A protein surface that mixes greasy and charged side chains poses a problem for any binder: covering nonpolar atoms releases water and is favorable, but covering a charged or polar group is costly unless it gets a new partner. The site considered here, on a BMC domain-containing protein from Lutispora, is such a mixture, spread over helices, strands and loops.

The target sequence, possibly one domain of the protein, is: MAGGALGLIEVVGLTTALAALDAACKNADVRLVGCEKVIGVDKAISITIEIAGQVAAVQSSVEAGEIAAKKVGKVIAVHVIPRPHEELEQIFMKFEEKYNQILLDNKIEEEK

The starting design, an 89-residue minibinder, is: QKKKRKLTLREKRRLEEFIDRMMEDFEEIAEEAKEGGDEDSEEMIEEIRKFMKIARKIAKNYLEDEDGDVESFNQMKILLRIAFDEFLQ

Here is the predicted structure of the unmutated complex.
Amino acid sequence: MAGGALGLIEVVGLTTALAALDAACKNADVRLVGCEKVIGVDKAISITIEIAGQVAAVQSSVEAGEIAAKKVGKVIAVHVIPRPHEELEQIFMKFEEKYNQILLDNKIEEEK
Amino acid sequence: QKKKRKLTLREKRRLEEFIDRMMEDFEEIAEEAKEGGDEDSEEMIEEIRKFMKIARKIAKNYLEDEDGDVESFNQMKILLRIAFDEFLQ
């Protein structure tokens, strides 16, 4: 079931992205639906994490993620899109399908 | 309203084991790159070590912080796997 809103947190560096995602997911009921790496002209690596959920949850989680990320590194931008275009839903489903196996491997290791 | 379930001690140990196994995989990649003996390989090794140091710090926070939960842990595993597969090539 897709959420209603999309949150984007664009940061510098993978460590900053990890901190942002950790805080965002702990804050409210949101899920990771995308992750993009962009290498800038100055060789800096920016990472945009994309989270989905209900509008209020996404707004709260983006704020929490930004706060946590700023303690670790640089936040380039944050955005909340309350009603993202329908075509993005297929992209989110492909992302989730690709990484579903990681979750299944965890369950296979411990089946009790 | 969805409840967030906290990690048990067993699940926290499994997070630590997951990070340890990733470190072993990264060390194997680093040994193969070191045999290549070029400057690009040394930069790759340094990036891998920085990433793993930070991943360990995040795992330690889950062990010490009672705020960690199963769903956040699973999403963190996905991001760590993406980093391994996509970002630290």

All structures and outcomes here come from computer prediction, not from experiment. The model cannot place the starting design on the target with confidence. Each candidate is made from the best design so far and compared with it, and every change is in the binder.

The first candidate, Q75→N in helix 3, leaves predicted affinity about the same. Q75 has no reliable placement to compare with, while N75 is modelled against the target's C25, R31 and L32, with a hydrogen bond to the L32 backbone. These plausible contacts bring no overall gain, and Q75 stays.

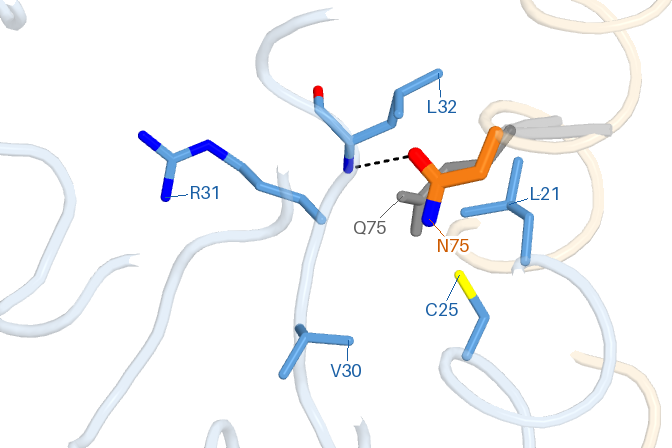
Q75→N beside target C25, R31 and L32, with the old side chain in gray, the new one in orange and target residues in blue. In every panel, a dashed line is a polar contact in that particular model; the discussion ignores those that don't recur across predictions.

With D67→S, in a loop, the binder is no more or less likely to bind, by the model. Removing the negative charge leaves the docking just as uncertain, and the change is dropped.

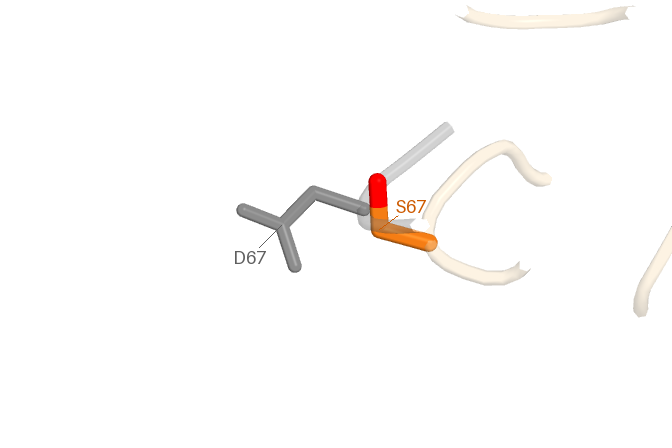
D67→S, with no target residue close enough to draw.

K77→L, in helix 3, also makes little difference to predicted binding. Leucine offers a nonpolar surface in place of a charge, but the binder still finds no settled position, so K77 remains.

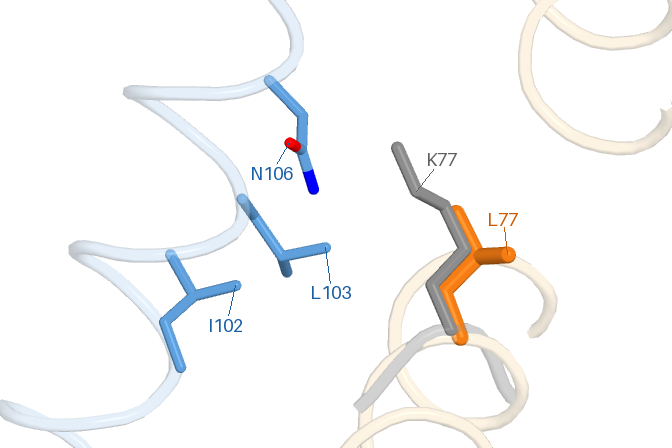
K77→L with target I102, L103 and N106.

Near the N-terminus, K2→P leaves the modelled interface about where it was. Proline restricts the backbone of this loop, yet the placement stays unresolved and the change is set aside.

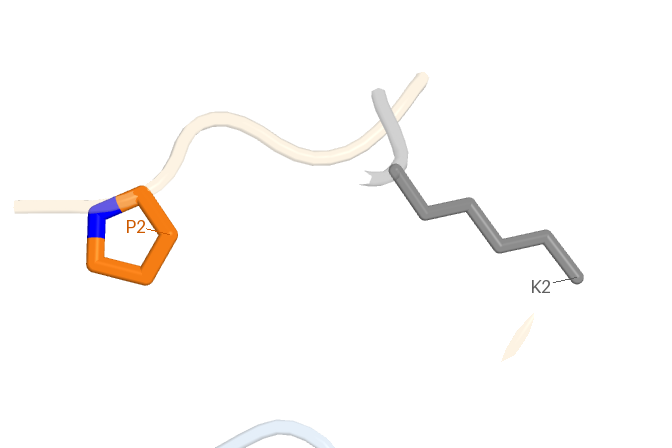
K2→P, with the old binder laid onto the new pose and no target residue near enough to show.

R10→K, in helix 1, has no clear effect on predicted affinity. One positive side chain replaces another, neither version docks convincingly, and R10 is retained.

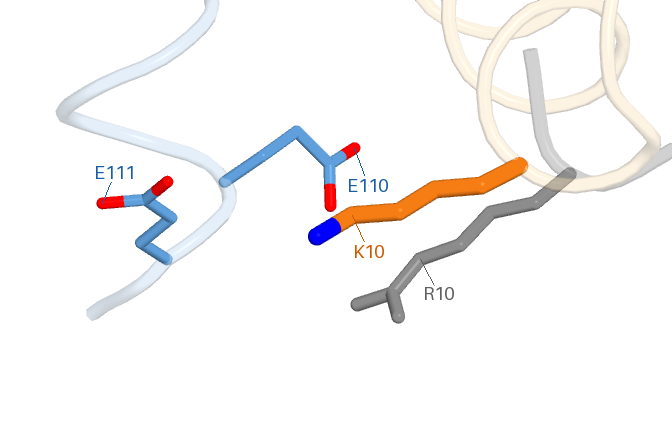
R10→K with target E110 and E111, the old binder laid onto the new pose.

The candidate carrying R81→L, in helix 3, is predicted to bind more weakly. With no trustworthy pose before or after, contacts cannot explain the decline. The starting design remains the best design so far.

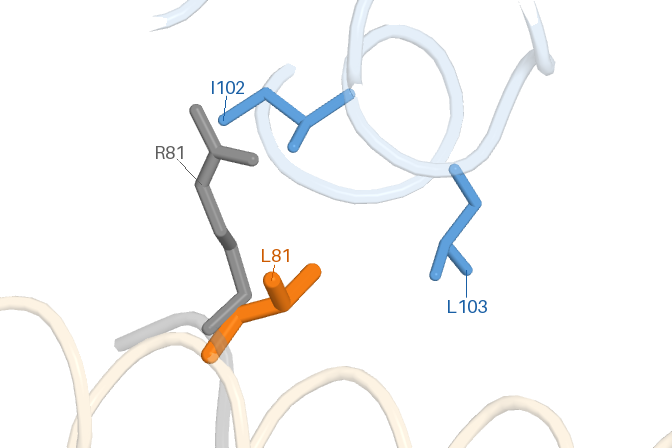
R81→L with target I102 and L103.

With L79→Y, also in helix 3, predicted affinity increases greatly. Where the leucine version had no dependable placement, Y79 lies against the target's A17, L18, L21, C35 and I49 and hydrogen-bonds to the backbone of target L14. Tyrosine suits this setting: its broad ring can cover nonpolar side chains from both helix and strand, while its hydroxyl finds a polar partner. That combination probably fixes the binder in one orientation. This becomes the best design so far.

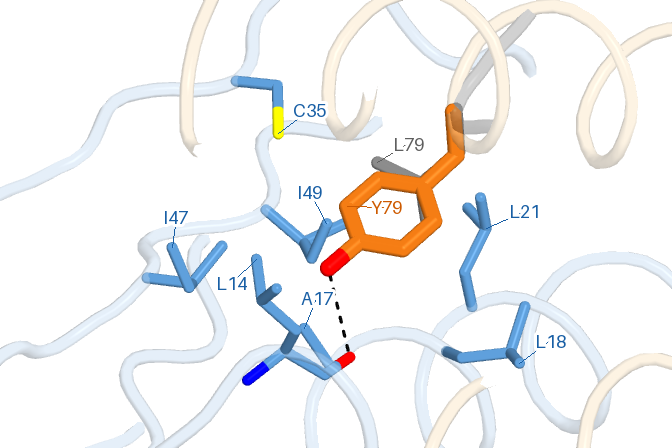
L79→Y among target L14, A17, L18, L21, C35, I47 and I49.

The next candidate pairs K4→R in the N-terminal loop with R14→E in helix 1, and predicted affinity holds about steady. R4 keeps the lysine's hydrogen bonds to the backbone of target C25 and A28, and trades packing on A28 for a salt bridge with D29. E14 touches target N106, where R14 had no lasting contact. Exposed polar contacts compete with water, which may be why these add little. Neither change is kept.

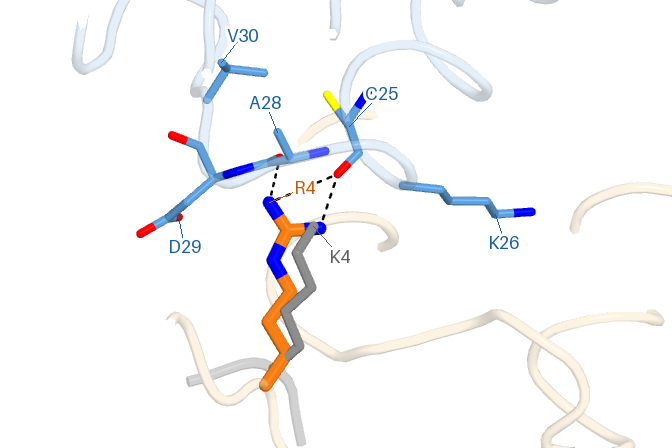
K4→R with target C25, K26, A28, D29 and V30.

F87→N, near the end of helix 3, makes the modelled interface deteriorate sharply. F87 rests against the target's L14, C35, E36, K37 and I47, and with asparagine the model can no longer place the binder confidently. A small polar amide cannot cover this patch as a phenyl ring does, which suggests that F87 is a second anchor. It stays.

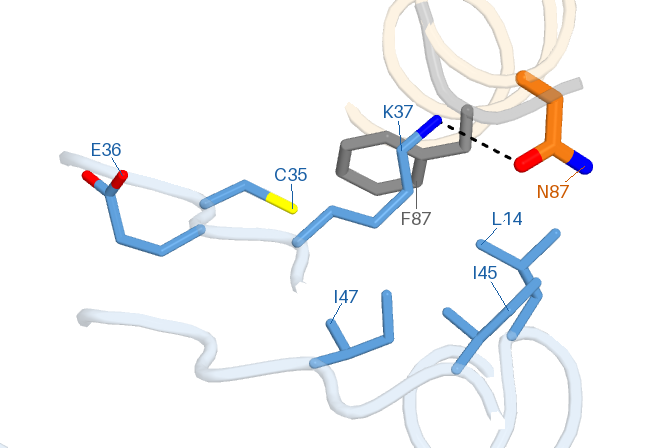
F87→N with target L14, C35, E36, K37, I45 and I47.

After E24→K, in helix 1, the binder is predicted to bind more tightly. Neither side chain makes a steady contact with the target, though elsewhere the binder's K50 gains a hydrogen bond to the backbone of target V72. The charge reversal may act indirectly, through overall electrostatics or the binder's own fold, but the contacts do not settle this. K24 joins Y79 in the best design so far.

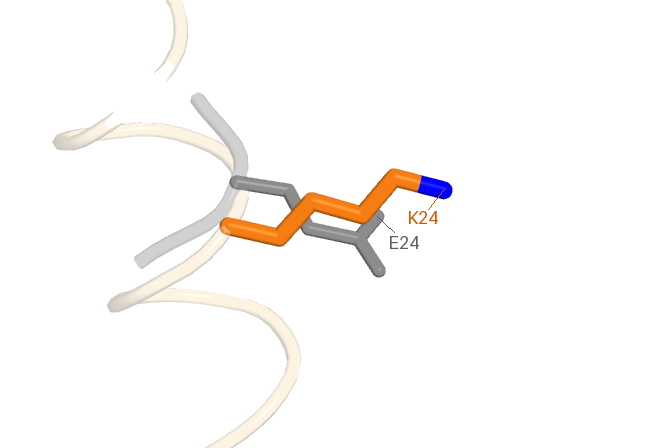
E24→K, with no target residue within drawing distance.

R14→E together with M76→V, in helix 3, gives a candidate that is more likely to bind, by the model. Binder position 14 makes no steady target contact in either form. M76 only grazes target L18, whereas V76 packs against D22; in addition, the binder's Q75 gains packing on target L32 and its L80 on target L18. The shorter valine may let helix 3 sit closer, but neither change is tested alone, so the credit cannot be assigned. Both are carried forward.

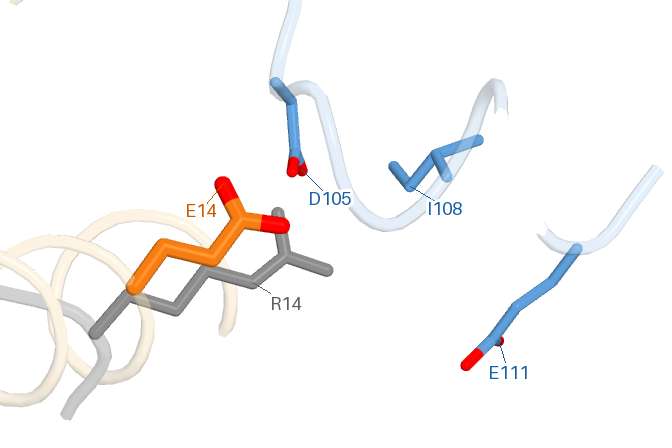
R14→E with target D105, I108 and E111.

Predicted affinity decreases with G68→N, in the loop before helix 3. G68 just brushes target K26, and N68 makes no steady contact. The larger effects are on other binder residues: D67 loses its salt bridge with K26, and S72 and K4 lose hydrogen bonds to the backbone of target K26 and C25, respectively, although K2 gains a contact with target D29. Glycine's small size and flexibility may let the loop take the shape these interactions need. G68 is retained.

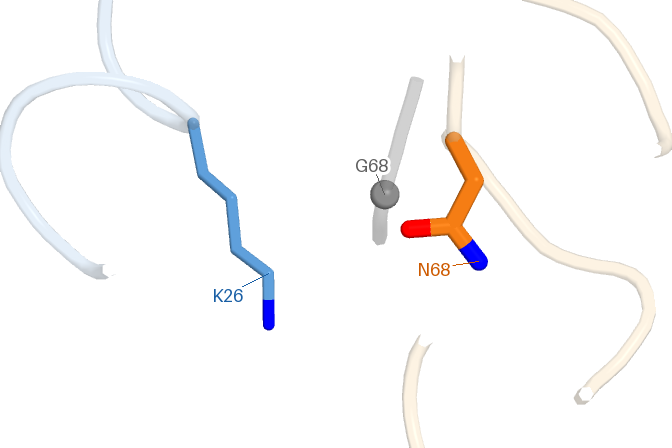
G68→N next to target K26.

The candidate with F51→K, in helix 2, is predicted to bind much more weakly. F51 covers the target's L14, T15 and L18, while lysine reaches only T15. The binder also loses the hydrogen bond from E47 to T15, and farther away the D67 salt bridge and S72 packing with target K26. A flexible, charged side chain is probably a poor cover for the two leucines, and the distant losses suggest that the whole binder shifts. The change is rejected.

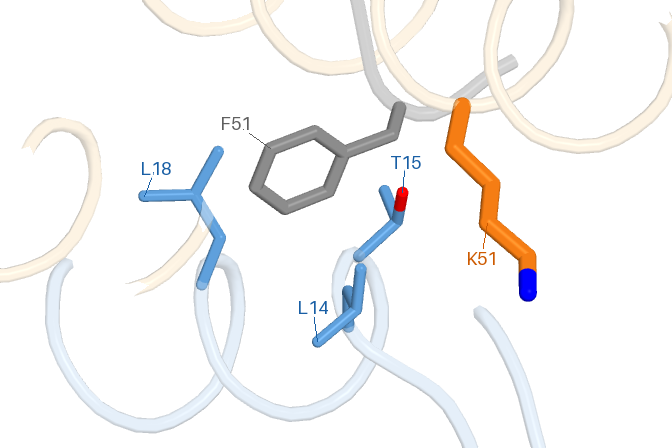
F51→K with target L14, T15 and L18.

Q1→P leaves predicted binding essentially unchanged. Q1 makes only a glancing contact with target D29 and proline makes no steady one, so the tip of the chain seems to contribute little. Q1 stays.

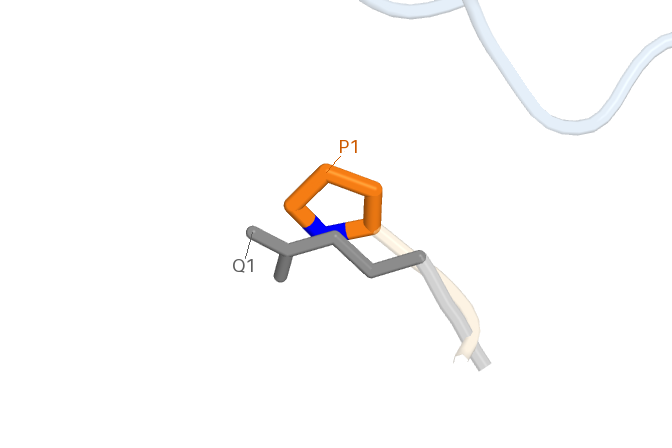
Q1→P, with no target residue close enough to appear.

When Y79→L is combined with I82→D in helix 3, predicted affinity decreases steeply. The binder no longer has a reliable pose. The first change removes the tyrosine ring and its hydrogen bond, while the second puts a charge where I82 lay against the target's C35, F95 and Y99. Burying aspartate there should be costly, but the earlier designs with L79 also docked poorly, so the reversion alone could account for the result. Both changes are discarded.

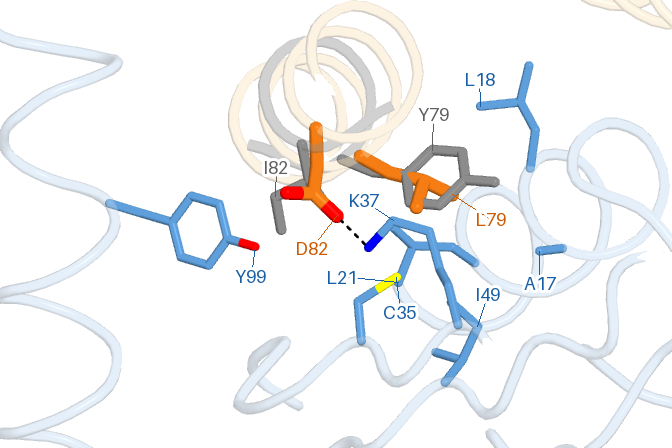
Y79→L and I82→D with target A17, L18, L21, C35, K37, I49 and Y99.

With N74→E, in helix 3, the binder is about as likely to bind as before, by the model. N74 touches target L103, and glutamate gives up that contact. The binder's I78 also loses L103, Y79 loses C35, and E86 loses its hydrogen bond to target Y99. These particular contacts appear dispensable, but nothing is gained and N74 remains.

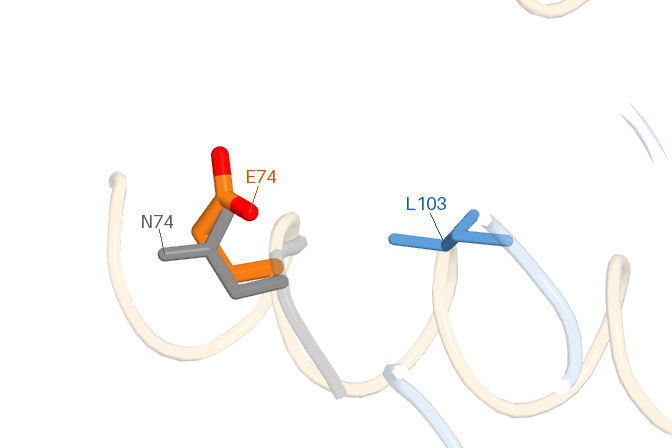
N74→E beside target L103.

E14→D, in helix 1, produces no clear shift in predicted affinity. The shorter acid skims target N106, where glutamate had no steady contact, and the binder's K4 picks up packing on target A28. The charge is the same and the position is peripheral, consistent with so small an effect. E14 is kept.

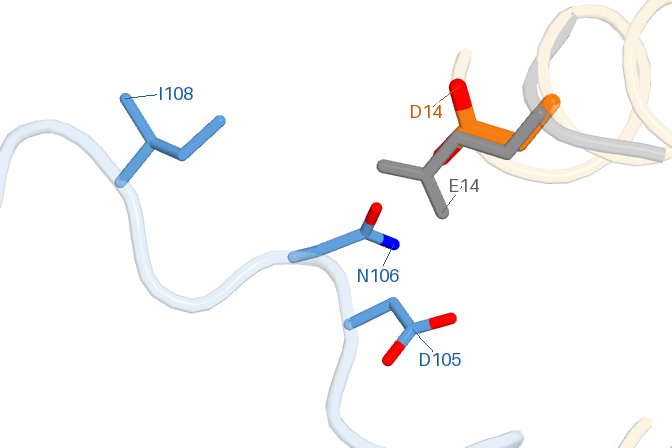
E14→D with target D105, N106 and I108.

The best design overall carries R14→E, E24→K, M76→V and L79→Y. It has a confidently modelled interface and is predicted to bind far more tightly than the start.

Its sequence is: QKKKRKLTLREKRELEEFIDRMMKDFEEIAEEAKEGGDEDSEEMIEEIRKFMKIARKIAKNYLEDEDGDVESFNQVKIYLRIAFDEFLQ

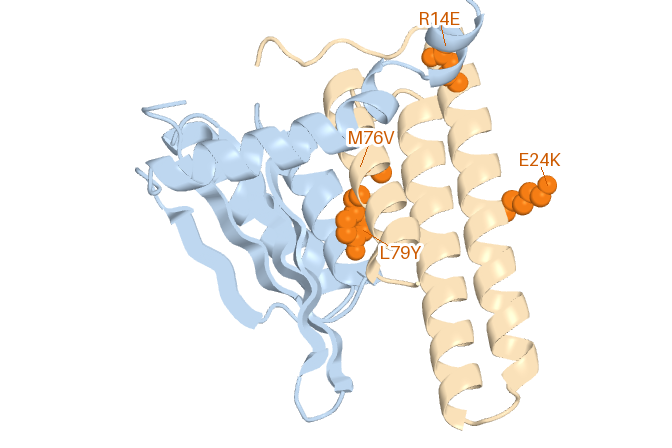
The whole final complex, with the target in pale blue, the binder in pale orange and side chains that differ from the start as orange spheres.

For this target, the predictions favor a nonpolar core supplied by binder helices 2 and 3. The best-supported positions are all aromatic: Y79, lying among the target's A17, L18, L21, C35 and I49 and hydrogen-bonding to its L14 backbone; F87, covering target L14, I47 and the strand from C35 to K37; and F51, over target L14, T15 and L18. Aliphatic side chains surround them, with binder I58 and L80 on target L18, V76 on D22, and I78 and I82 against F95 and Y99, though none of these is tested in isolation.

At the rim, the modelled interface uses polar partners: binder E47 for target T15, Y62 for D22, D67 and S72 for K26, and E86 for K98. The predictions also favor glycine at binder position 68, arginine over leucine at 81 and, for unclear reasons, lysine at 24. They argue against trading the core aromatics for smaller or charged side chains, or disturbing the loop that meets target K26, and they offer little reward for adding exposed contacts at the edge.